# Worked Example: Building an Interface on a DUF6471 Domain

The target is a DUF6471 domain-containing protein from Thiomonas, and the binder is a 90-residue minibinder. The structures here are modelled, and every effect on binding is judged in silico from a model's own rating of the interface; nothing is measured.

Target sequence: MLRNERNPGSADGRQAIDWEREARRIIKSLMVRHDCSAKRLSLLLELQGIEIESRALSNRINRGTFSFAFFLQIARCLNVDKVDVRAISRQ

Starting binder sequence: SEEEEEDEELTREAGNFAISVMESLSKSYGIELSEKQQAIFVKNGVKLLKKMQGKSHASALSKLLSLFFKVAAGEEEIDLEEILSMPNAN

Predicted complex (target, then binder):
């Protein structure tokens, strides 16, 4: 019976770039560099008219599926003019 | 107007992000882009990112990688629709 042992999936970070993990890492590194918690970031976003609770914000960041527009709104809140994209740079 | 001001800020921030990605990719792959190639990458990268605002950030990063290799290969006229239709780069 070899039909299909459960193959746990081929998303191996060693052989393919995990873009969602990289997206998560970039934004989390910005938050650490700017000493900004998810709670503080949600308040900053709210001041710009973007309503999101800190738990929902944290979950959205952790999934790594947030939009580029959303990333830019966060970058504006943190006054970021440059990002360090390291996981992309190591293939 | 306020909409024009927001679009100008979006363009600037997309440009800063594209430059950061370009620099990281050049370092990672050991590929030096000429000044002309850098300008081509950034100009097209901004157009890509603005078209992809509603798409995932991860997908935008993948498309910027595809753009980088096309520019590094010497392409000057970039077909953005081709890049947008590609699967995520590895």
């Amino acid at each position: 019976m070899l039909r299909n042992e459960r193959n746990p999936g081929s998303a191996d970070g060693r052989q393919a770039i995990d873009w969602e993990r990289e997206a998560r890492r970039i934004i989390k590194s910005l938050m650490v560099r700017h000493d900004c918690s998810a709670k503080r970031l949600s308040l900053l976003l709210e001041l710009q008219g973007i309503e999101i609770e800190s738990r929902a914000l944290s979950n959205r960041i952790n999934r790594g599926t947030f939009s580029f527009a959303f990333f830019l709104q966060i970058a504006r809140c943190l006054n970021v003019d440059k990002v360090d994209v390291r996981a992309i740079s190591r293939q | 107007s306020e909409e024009e001001e927001e679009d100008e800020e979006l363009t600037r921030e997309a440009g800063n992000f594209a430059i950061s990605v370009m620099e990281s990719l050049s370092k990672s792959y050991g590929i030096e882009l000429s000044e002309k190639q850098q300008a081509i990458f950034v100009k097209n990268g901004v157009k890509l990112l603005k078209k992809m605002q509603g798409k995932s950030h991860a997908s935008a990063l993948s498309k910027l990688l595809s753009l980088f290799f096309k520019v590094a290969a010497g392409e000057e006229e970039i077909d953005l629709e081709e890049i947008l239709s590609m699967p995520n780069a590895n």

The site poses a mixed chemical problem. Much of it is greasy: the target's Trp19, Ala23, Phe66, Phe68, Phe71 and Leu72 offer nonpolar surface that a binder should cover with nonpolar side chains. Around this lie polar demands: the positive charge of Arg76, the charged residues Asp81, Lys82 and Asp84, and exposed backbone at Val83 and Val85 that can hydrogen-bond.

The starting binder meets the site with three helices and a loop. In helix 1, Glu13 forms a salt bridge with target Arg76, Phe17 rests on Phe68, Phe71 and Val83, and the side chains of Ser20 and Ser24 hydrogen-bond to the backbone of Val83 and Val85. In helix 2, Leu49 touches Phe68. The loop's Gln53 and Lys55 pair backbone to backbone with Ala69 and Phe68. In helix 3, His57 sits among Ala23, Phe66, Phe68 and Phe71, while Ala58, Leu61, Ser62 and Leu65 line up near Trp19.

Each candidate below applies one or more swaps to the running best. A swap such as K55S replaces the binder's Lys55 with Ser.

Trial 1. The candidate carries three swaps: K55S in the loop, A60V in helix 3 and N90Q at the C-terminus. The modelled interaction gets stronger, and the candidate becomes the running best. Residue 55 keeps its backbone pairing with target Phe68, which does not depend on the side chain. Ala60 has no lasting contact, whereas Val60 reaches Phe68, probably because it offers more nonpolar surface. Residue 90 stays at the margin, near Ala16 and Ile17 before and Gln91 after. The three swaps share the credit.

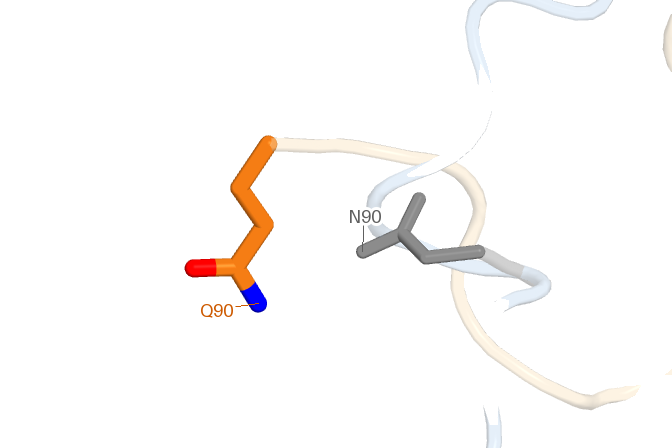
Close-up of N90Q, with the old side chain in gray and the new one in orange; target residues would be blue, but none is close enough to be drawn. These views use one predicted model apiece and draw its polar contacts as dashes; the text goes by what most predictions agree on, which may be fewer bonds.

Trial 2. The candidate carries one swap, Q53M, in the loop. Predicted affinity is far lower, so the running best stays as it was. Gln53 pairs backbone to backbone with target Ala69; with Met53, the model no longer settles on a reliable placement for the binder. Because that hydrogen bond comes from the backbone, its loss is not an obvious result of changing the side chain, and the contacts leave the cause open.

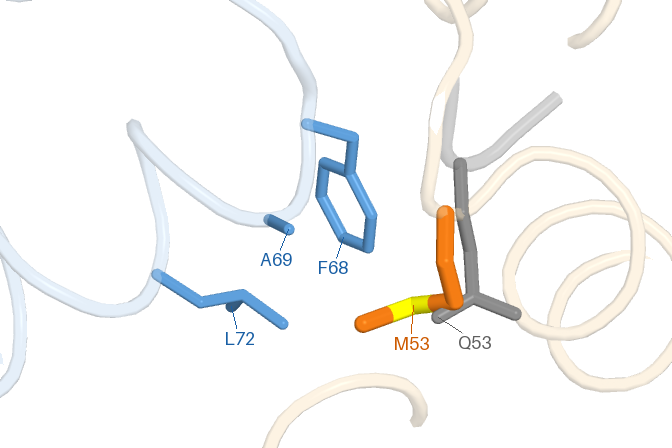
Close-up of Q53M, with target residues Phe68, Ala69 and Leu72.

Trial 3. The candidate combines S55V in the loop with H57W and S62V in helix 3. The modelled interaction gets much stronger, and all three swaps are carried forward. Val55 keeps the backbone pairing with target Phe68, and Val62 still touches Trp19. Trp57 meets the same residues as His57 did: Ala23, Phe66, Phe68 and Phe71. A nonpolar side chain probably suits this greasy patch better than His. Elsewhere contacts are exchanged: Phe17 gains Leu72 and Ala75 but loses Phe68, and Val60 also lets go of Phe68. The gain belongs to the set, not to any one swap.

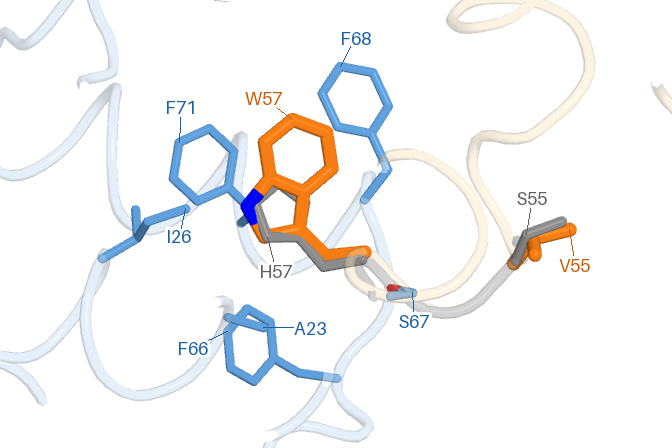
Close-up of H57W and S55V, with target residues Ala23, Ile26, Phe66, Ser67, Phe68 and Phe71.

Trial 4. The candidate carries F17Y and S28N in helix 1 and F69T in helix 3. Predicted affinity is far lower, and the running best is kept. Phe17 had covered target Phe71, Leu72, Ala75, Asp81, Lys82 and Val83; Ser28 had hydrogen-bonded through its side chain to the backbone of Ala87; the binder's Phe69 had rested on Arg14. The binder now adopts a different pose, and all three contacts vanish. Tyr's added polarity may sit badly in a largely nonpolar spot, but the swaps cannot be told apart.

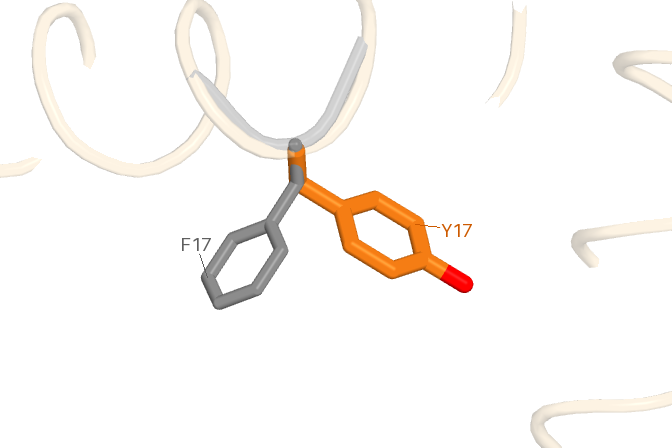
Close-up of F17Y, with the old binder laid onto the new pose; no target residue is close enough to be drawn.

Trial 5. The candidate carries one swap, L10I, in helix 1. The modelled interaction becomes far weaker, and the running best is unchanged. Leu10 lies at the edge of the interface, only grazing target Leu72, yet with Ile10 the model finds no dependable placement. Both side chains are nonpolar and alike in size, so the contacts do not explain so large an effect.

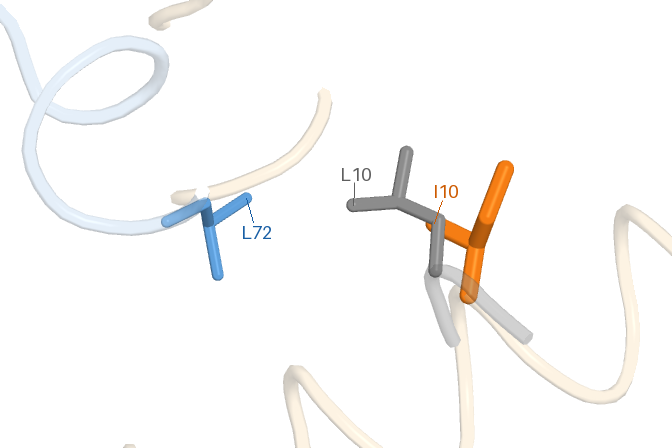
Close-up of L10I, with the variant laid onto the earlier design's pose and target residue Leu72.

Trial 6. The candidate carries one swap, L49W, in helix 2. Predicted affinity falls steeply, and the swap is not kept. Leu49 lies against target Phe68. Trp49 has no lasting contact, and the whole binder is modelled in another pose. Trp is nonpolar enough for Phe68 but much larger than Leu, so lack of room is a plausible reason.

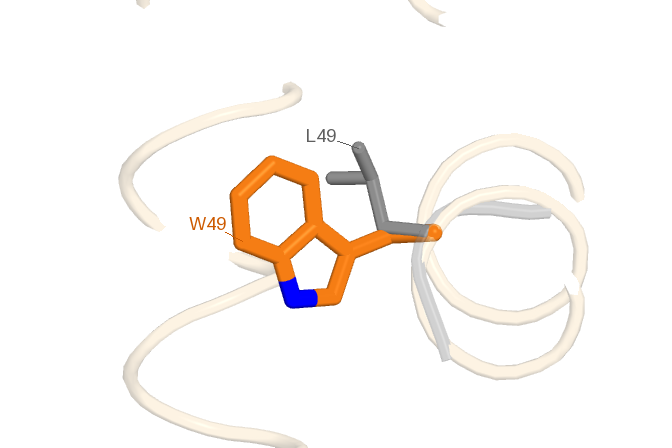
Close-up of L49W, with the old binder laid onto the new pose; no target residue is close enough to be drawn.

Trial 7. The candidate carries E13I and S20K in helix 1 and W57V in helix 3. Predicted affinity is essentially unchanged, so the running best stays in place. Ile13 gives up the salt bridge with target Arg76 but touches Leu72 and Ala75. Lys20 loses the side-chain hydrogen bond to the backbone of Val83 while resting on Val83 and Val85. Val57 keeps Ala23, Phe66 and Phe68 but not Phe71. The pose shifts, and Glu9 now pairs with Arg76, which may offset the charge lost at residue 13.

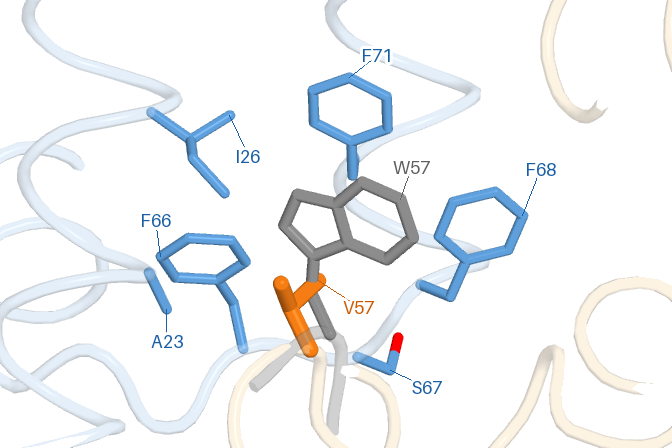
Close-up of W57V, with target residues Ala23, Ile26, Phe66, Ser67, Phe68 and Phe71.

Trial 8. The candidate carries N16D and L25V in helix 1 and M52A in the loop. The modelled interaction is far weaker, and the running best is retained. Asn16 rests on target Asp81, while Leu25 and Met52 only skim Ala87 and Phe68. No reliable pose emerges for the new binder. Asp16 would set a negative charge beside the negative Asp81, a likely source of repulsion, though the other two swaps may contribute.

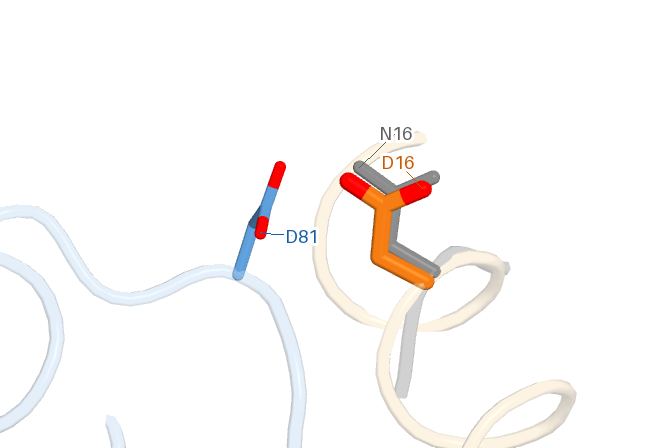
Close-up of N16D, with the variant laid onto the earlier design's pose and target residue Asp81.

Trial 9. The candidate carries V21A in helix 1, L49F in helix 2 and L65I in helix 3. Predicted affinity is much lower, and none of the swaps is kept. Leu49 had touched target Phe68; Val21 had lain at the fringe near Val83 and Val85, and Leu65 near Ile17 and Trp19. In the new, different pose, none of the three holds a target contact. Phe49, like Trp49 before it, is bulkier than Leu, which may matter, but the combination hides each swap's share.

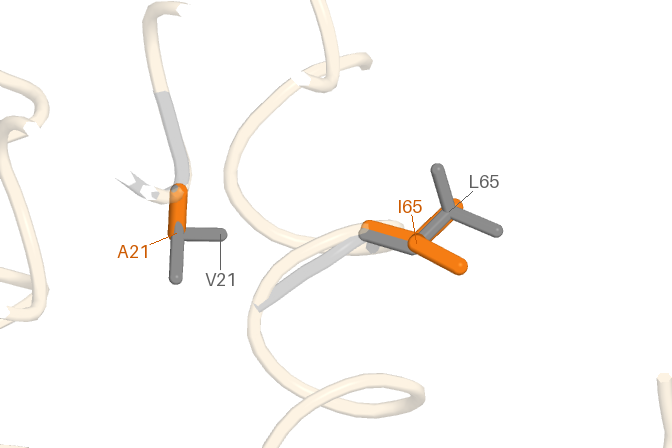
Close-up of L65I and V21A, with the old binder laid onto the new pose; no target residue is close enough to be drawn.

Trial 10. The candidate carries L10F and Y29F in helix 1 and F69Y in helix 3. The modelled interaction weakens greatly, leaving the running best as it was. Leu10 grazes target Leu72, Tyr29 rests on Ala87 and the binder's Phe69 lies on Arg14. No trustworthy placement survives the swaps. Residue 10 has already proved sensitive to Ile, so Phe10 is one suspect, but the contacts do not settle the matter.

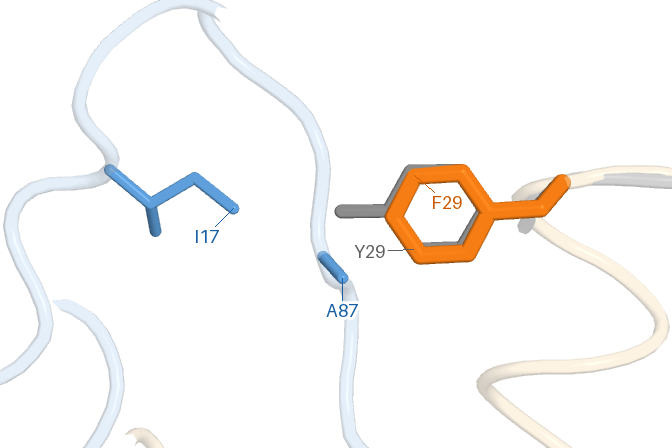
Close-up of Y29F, with the variant laid onto the earlier design's pose and target residues Ile17 and Ala87.

Trial 11. The candidate carries one swap, V62S, in helix 3, which restores the starting residue. Predicted affinity is higher, and Ser62 enters the running best. Both Val62 and Ser62 touch target Trp19, and the only other change is that Ser28 loses its contact with Ala87. The contacts therefore do not account for the gain; they show only that the small, polar Ser is enough to keep Trp19 in reach.

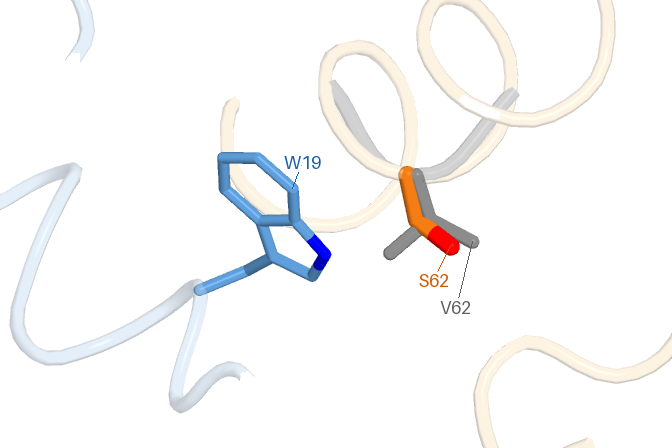
Close-up of V62S, with target residue Trp19.

Trial 12. The candidate carries three helix 3 swaps, A58V, L65A and F69Y. The modelled interaction gets far weaker, and the running best stands. Val58 still touches target Trp19 and Glu20, Ala65 still touches Trp19, and residue 69 has no lasting contact before or after. In helix 1, Glu13 loses Leu72, Asn16 loses Asp81 and Phe17 loses Lys82. Ala65 offers Trp19 less nonpolar surface than Leu, a possible factor, yet so large a drop remains mostly unexplained.

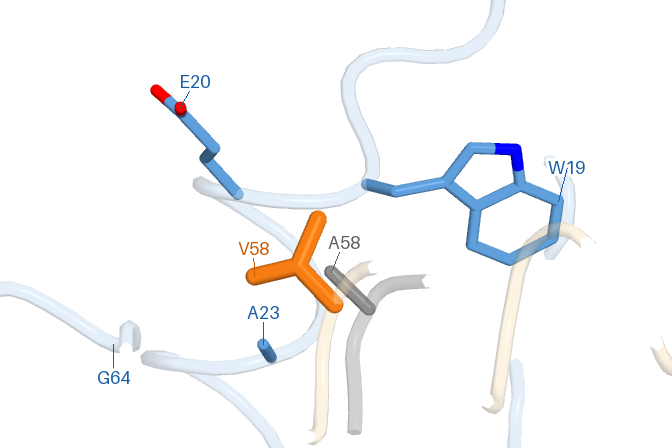
Close-up of A58V, with target residues Trp19, Glu20, Ala23 and Gly64.

Trial 13. The candidate carries F17S in helix 1, L61I in helix 3 and Q90M at the C-terminus. Predicted affinity is far lower, and the swaps are dropped. Phe17 had covered target Phe71, Leu72, Ala75, Asp81, Lys82 and Val83, and Leu61 had touched Trp19 and Val85; both sets of contacts disappear as the pose changes. Residue 90 had none to lose. Small, polar Ser cannot replace Phe's broad nonpolar surface, a likely contributor, although L61I may also play a part.

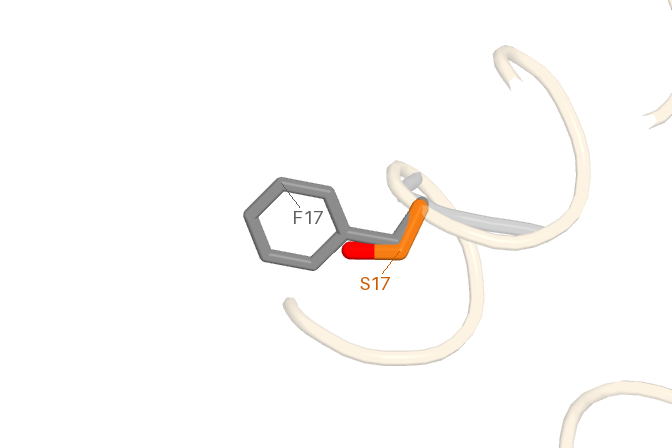
Close-up of F17S, with the old binder laid onto the new pose; no target residue is close enough to be drawn.

Trial 14. The candidate carries one swap, L49R, in helix 2. The modelled interaction becomes much weaker, and Leu49 stays. Its contact with target Phe68 is gone, and the binder is placed differently. Arg brings a positive charge to a position where Leu offered nonpolar contact, a probable mismatch.

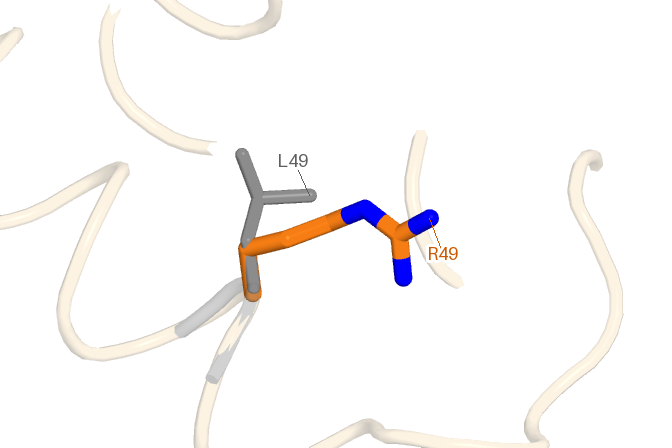
Close-up of L49R, with the old binder laid onto the new pose; no target residue is close enough to be drawn.

Trial 15. The candidate carries S24R and Y29R in helix 1 and S56Y in the loop. Predicted affinity drops sharply, and the running best is unaltered. The side chain of Ser24 hydrogen-bonds to target Asp84 and to the backbone of Val85, Tyr29 rests on Ala87, and Ser56 touches Thr65. With the swaps, the model offers no reliable pose. Arg24 and Tyr56 are far larger than the Ser residues they replace, so crowding is plausible, but no single swap can be blamed.

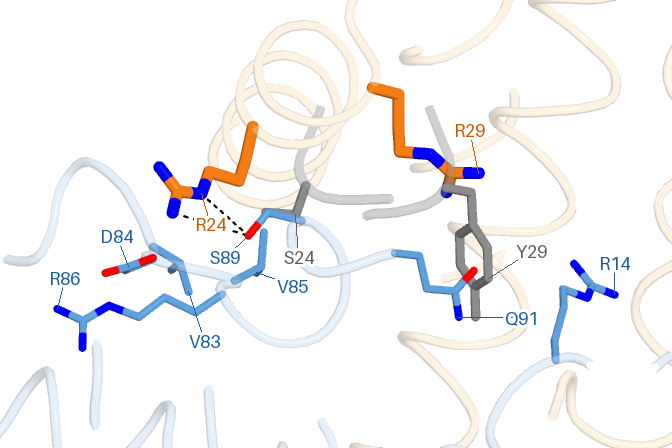
Close-up of S24R and Y29R, with target residues Arg14, Val83, Asp84, Val85, Arg86, Ser89 and Gln91.

Trial 16. The candidate carries one swap, L49K, in helix 2. The modelled interaction is far weaker, and the running best remains. As with Arg49, the contact with target Phe68 is lost and the pose changes. Lys is also long and positively charged, so the same mismatch with a nonpolar neighbour probably applies.

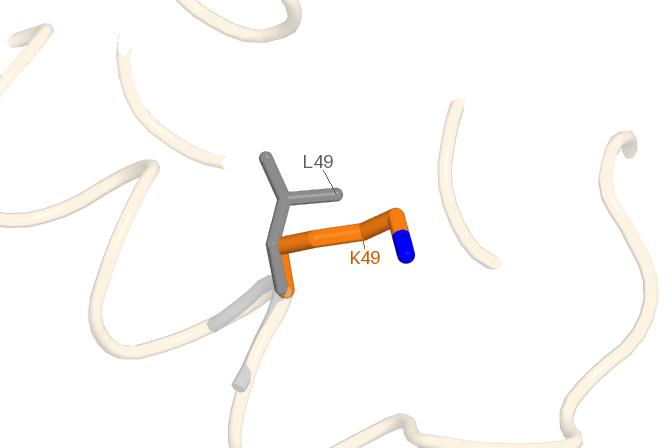
Close-up of L49K, with the old binder laid onto the new pose; no target residue is close enough to be drawn.

Trial 17. The candidate carries one swap, W57L, in helix 3. Predicted affinity is higher, and Leu57 joins the running best. Leu57 keeps target Ala23, Phe66 and Phe71, along with the backbone pairing to Phe66, but gives up Phe68. Phe17 now touches Phe68 while releasing Leu72, Ala75 and Asp81, and Ser20 rests on Val83. Leu stays nonpolar but is smaller than Trp, which may let the neighbouring side chains settle better.

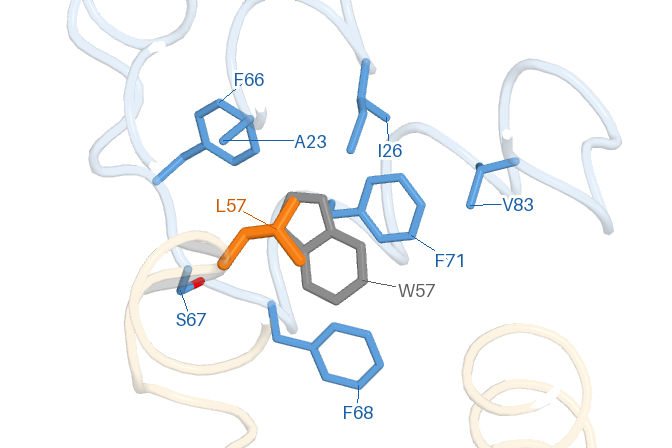
Close-up of W57L, with target residues Ala23, Ile26, Phe66, Ser67, Phe68, Phe71 and Val83.

The overall best is the binder from Trial 17. It differs from the start by K55V, H57L, A60V and N90Q, and its predicted affinity is far higher. Whether it binds in reality is unknown.

Final binder sequence: SEEEEEDEELTREAGNFAISVMESLSKSYGIELSEKQQAIFVKNGVKLLKKMQGVSLASVLSKLLSLFFKVAAGEEEIDLEEILSMPNAQ

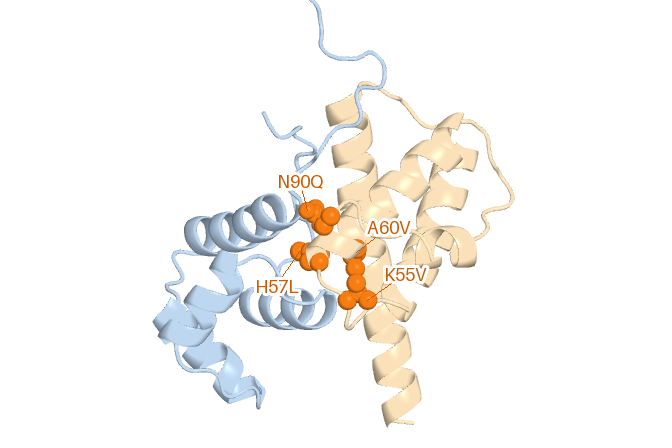
The whole final complex, with the target in pale blue, the binder in pale orange and the side chains that differ from the start as orange spheres.

What does this target want from a binder? The predictions favor a nonpolar side chain at residue 57, against Ala23, Phe66 and Phe71. Leu is preferred to Trp there, so an aromatic ring is not required. Residue 49, facing Phe68, is the clearest case for keeping Leu: Trp, Arg and Lys each fail alone, and Phe fails in company. Both extra bulk and positive charge are best avoided there.

Phe17 appears to anchor helix 1 on Phe68, Phe71 and Val83. Tyr and Ser both accompany large losses, though always alongside other swaps. Nearby, Ser20 and Ser24 supply side-chain hydrogen bonds to the target's backbone. Small polar residues suit these positions, but the evidence is mixed: Lys20 is tolerated in one combination, and Arg24 appears only in a failed one. Glu13 offers a negative charge to Arg76, although Glu9 can apparently take over that role. A negative charge at residue 16, beside Asp81, looks risky.

Along Trp19, the predictions favor keeping Ala58, Leu61 and Leu65, with the caution that their replacements were never tried singly. Ser62 is preferred to Val62. In the loop, residue 55 pairs through its backbone and accepts Lys, Ser or Val, while Gln53 is best left alone. So is Leu10, where even the mild change to Ile is predicted to be costly. These last two cases carry a wider lesson: a residue with few visible side-chain contacts is not necessarily free to change.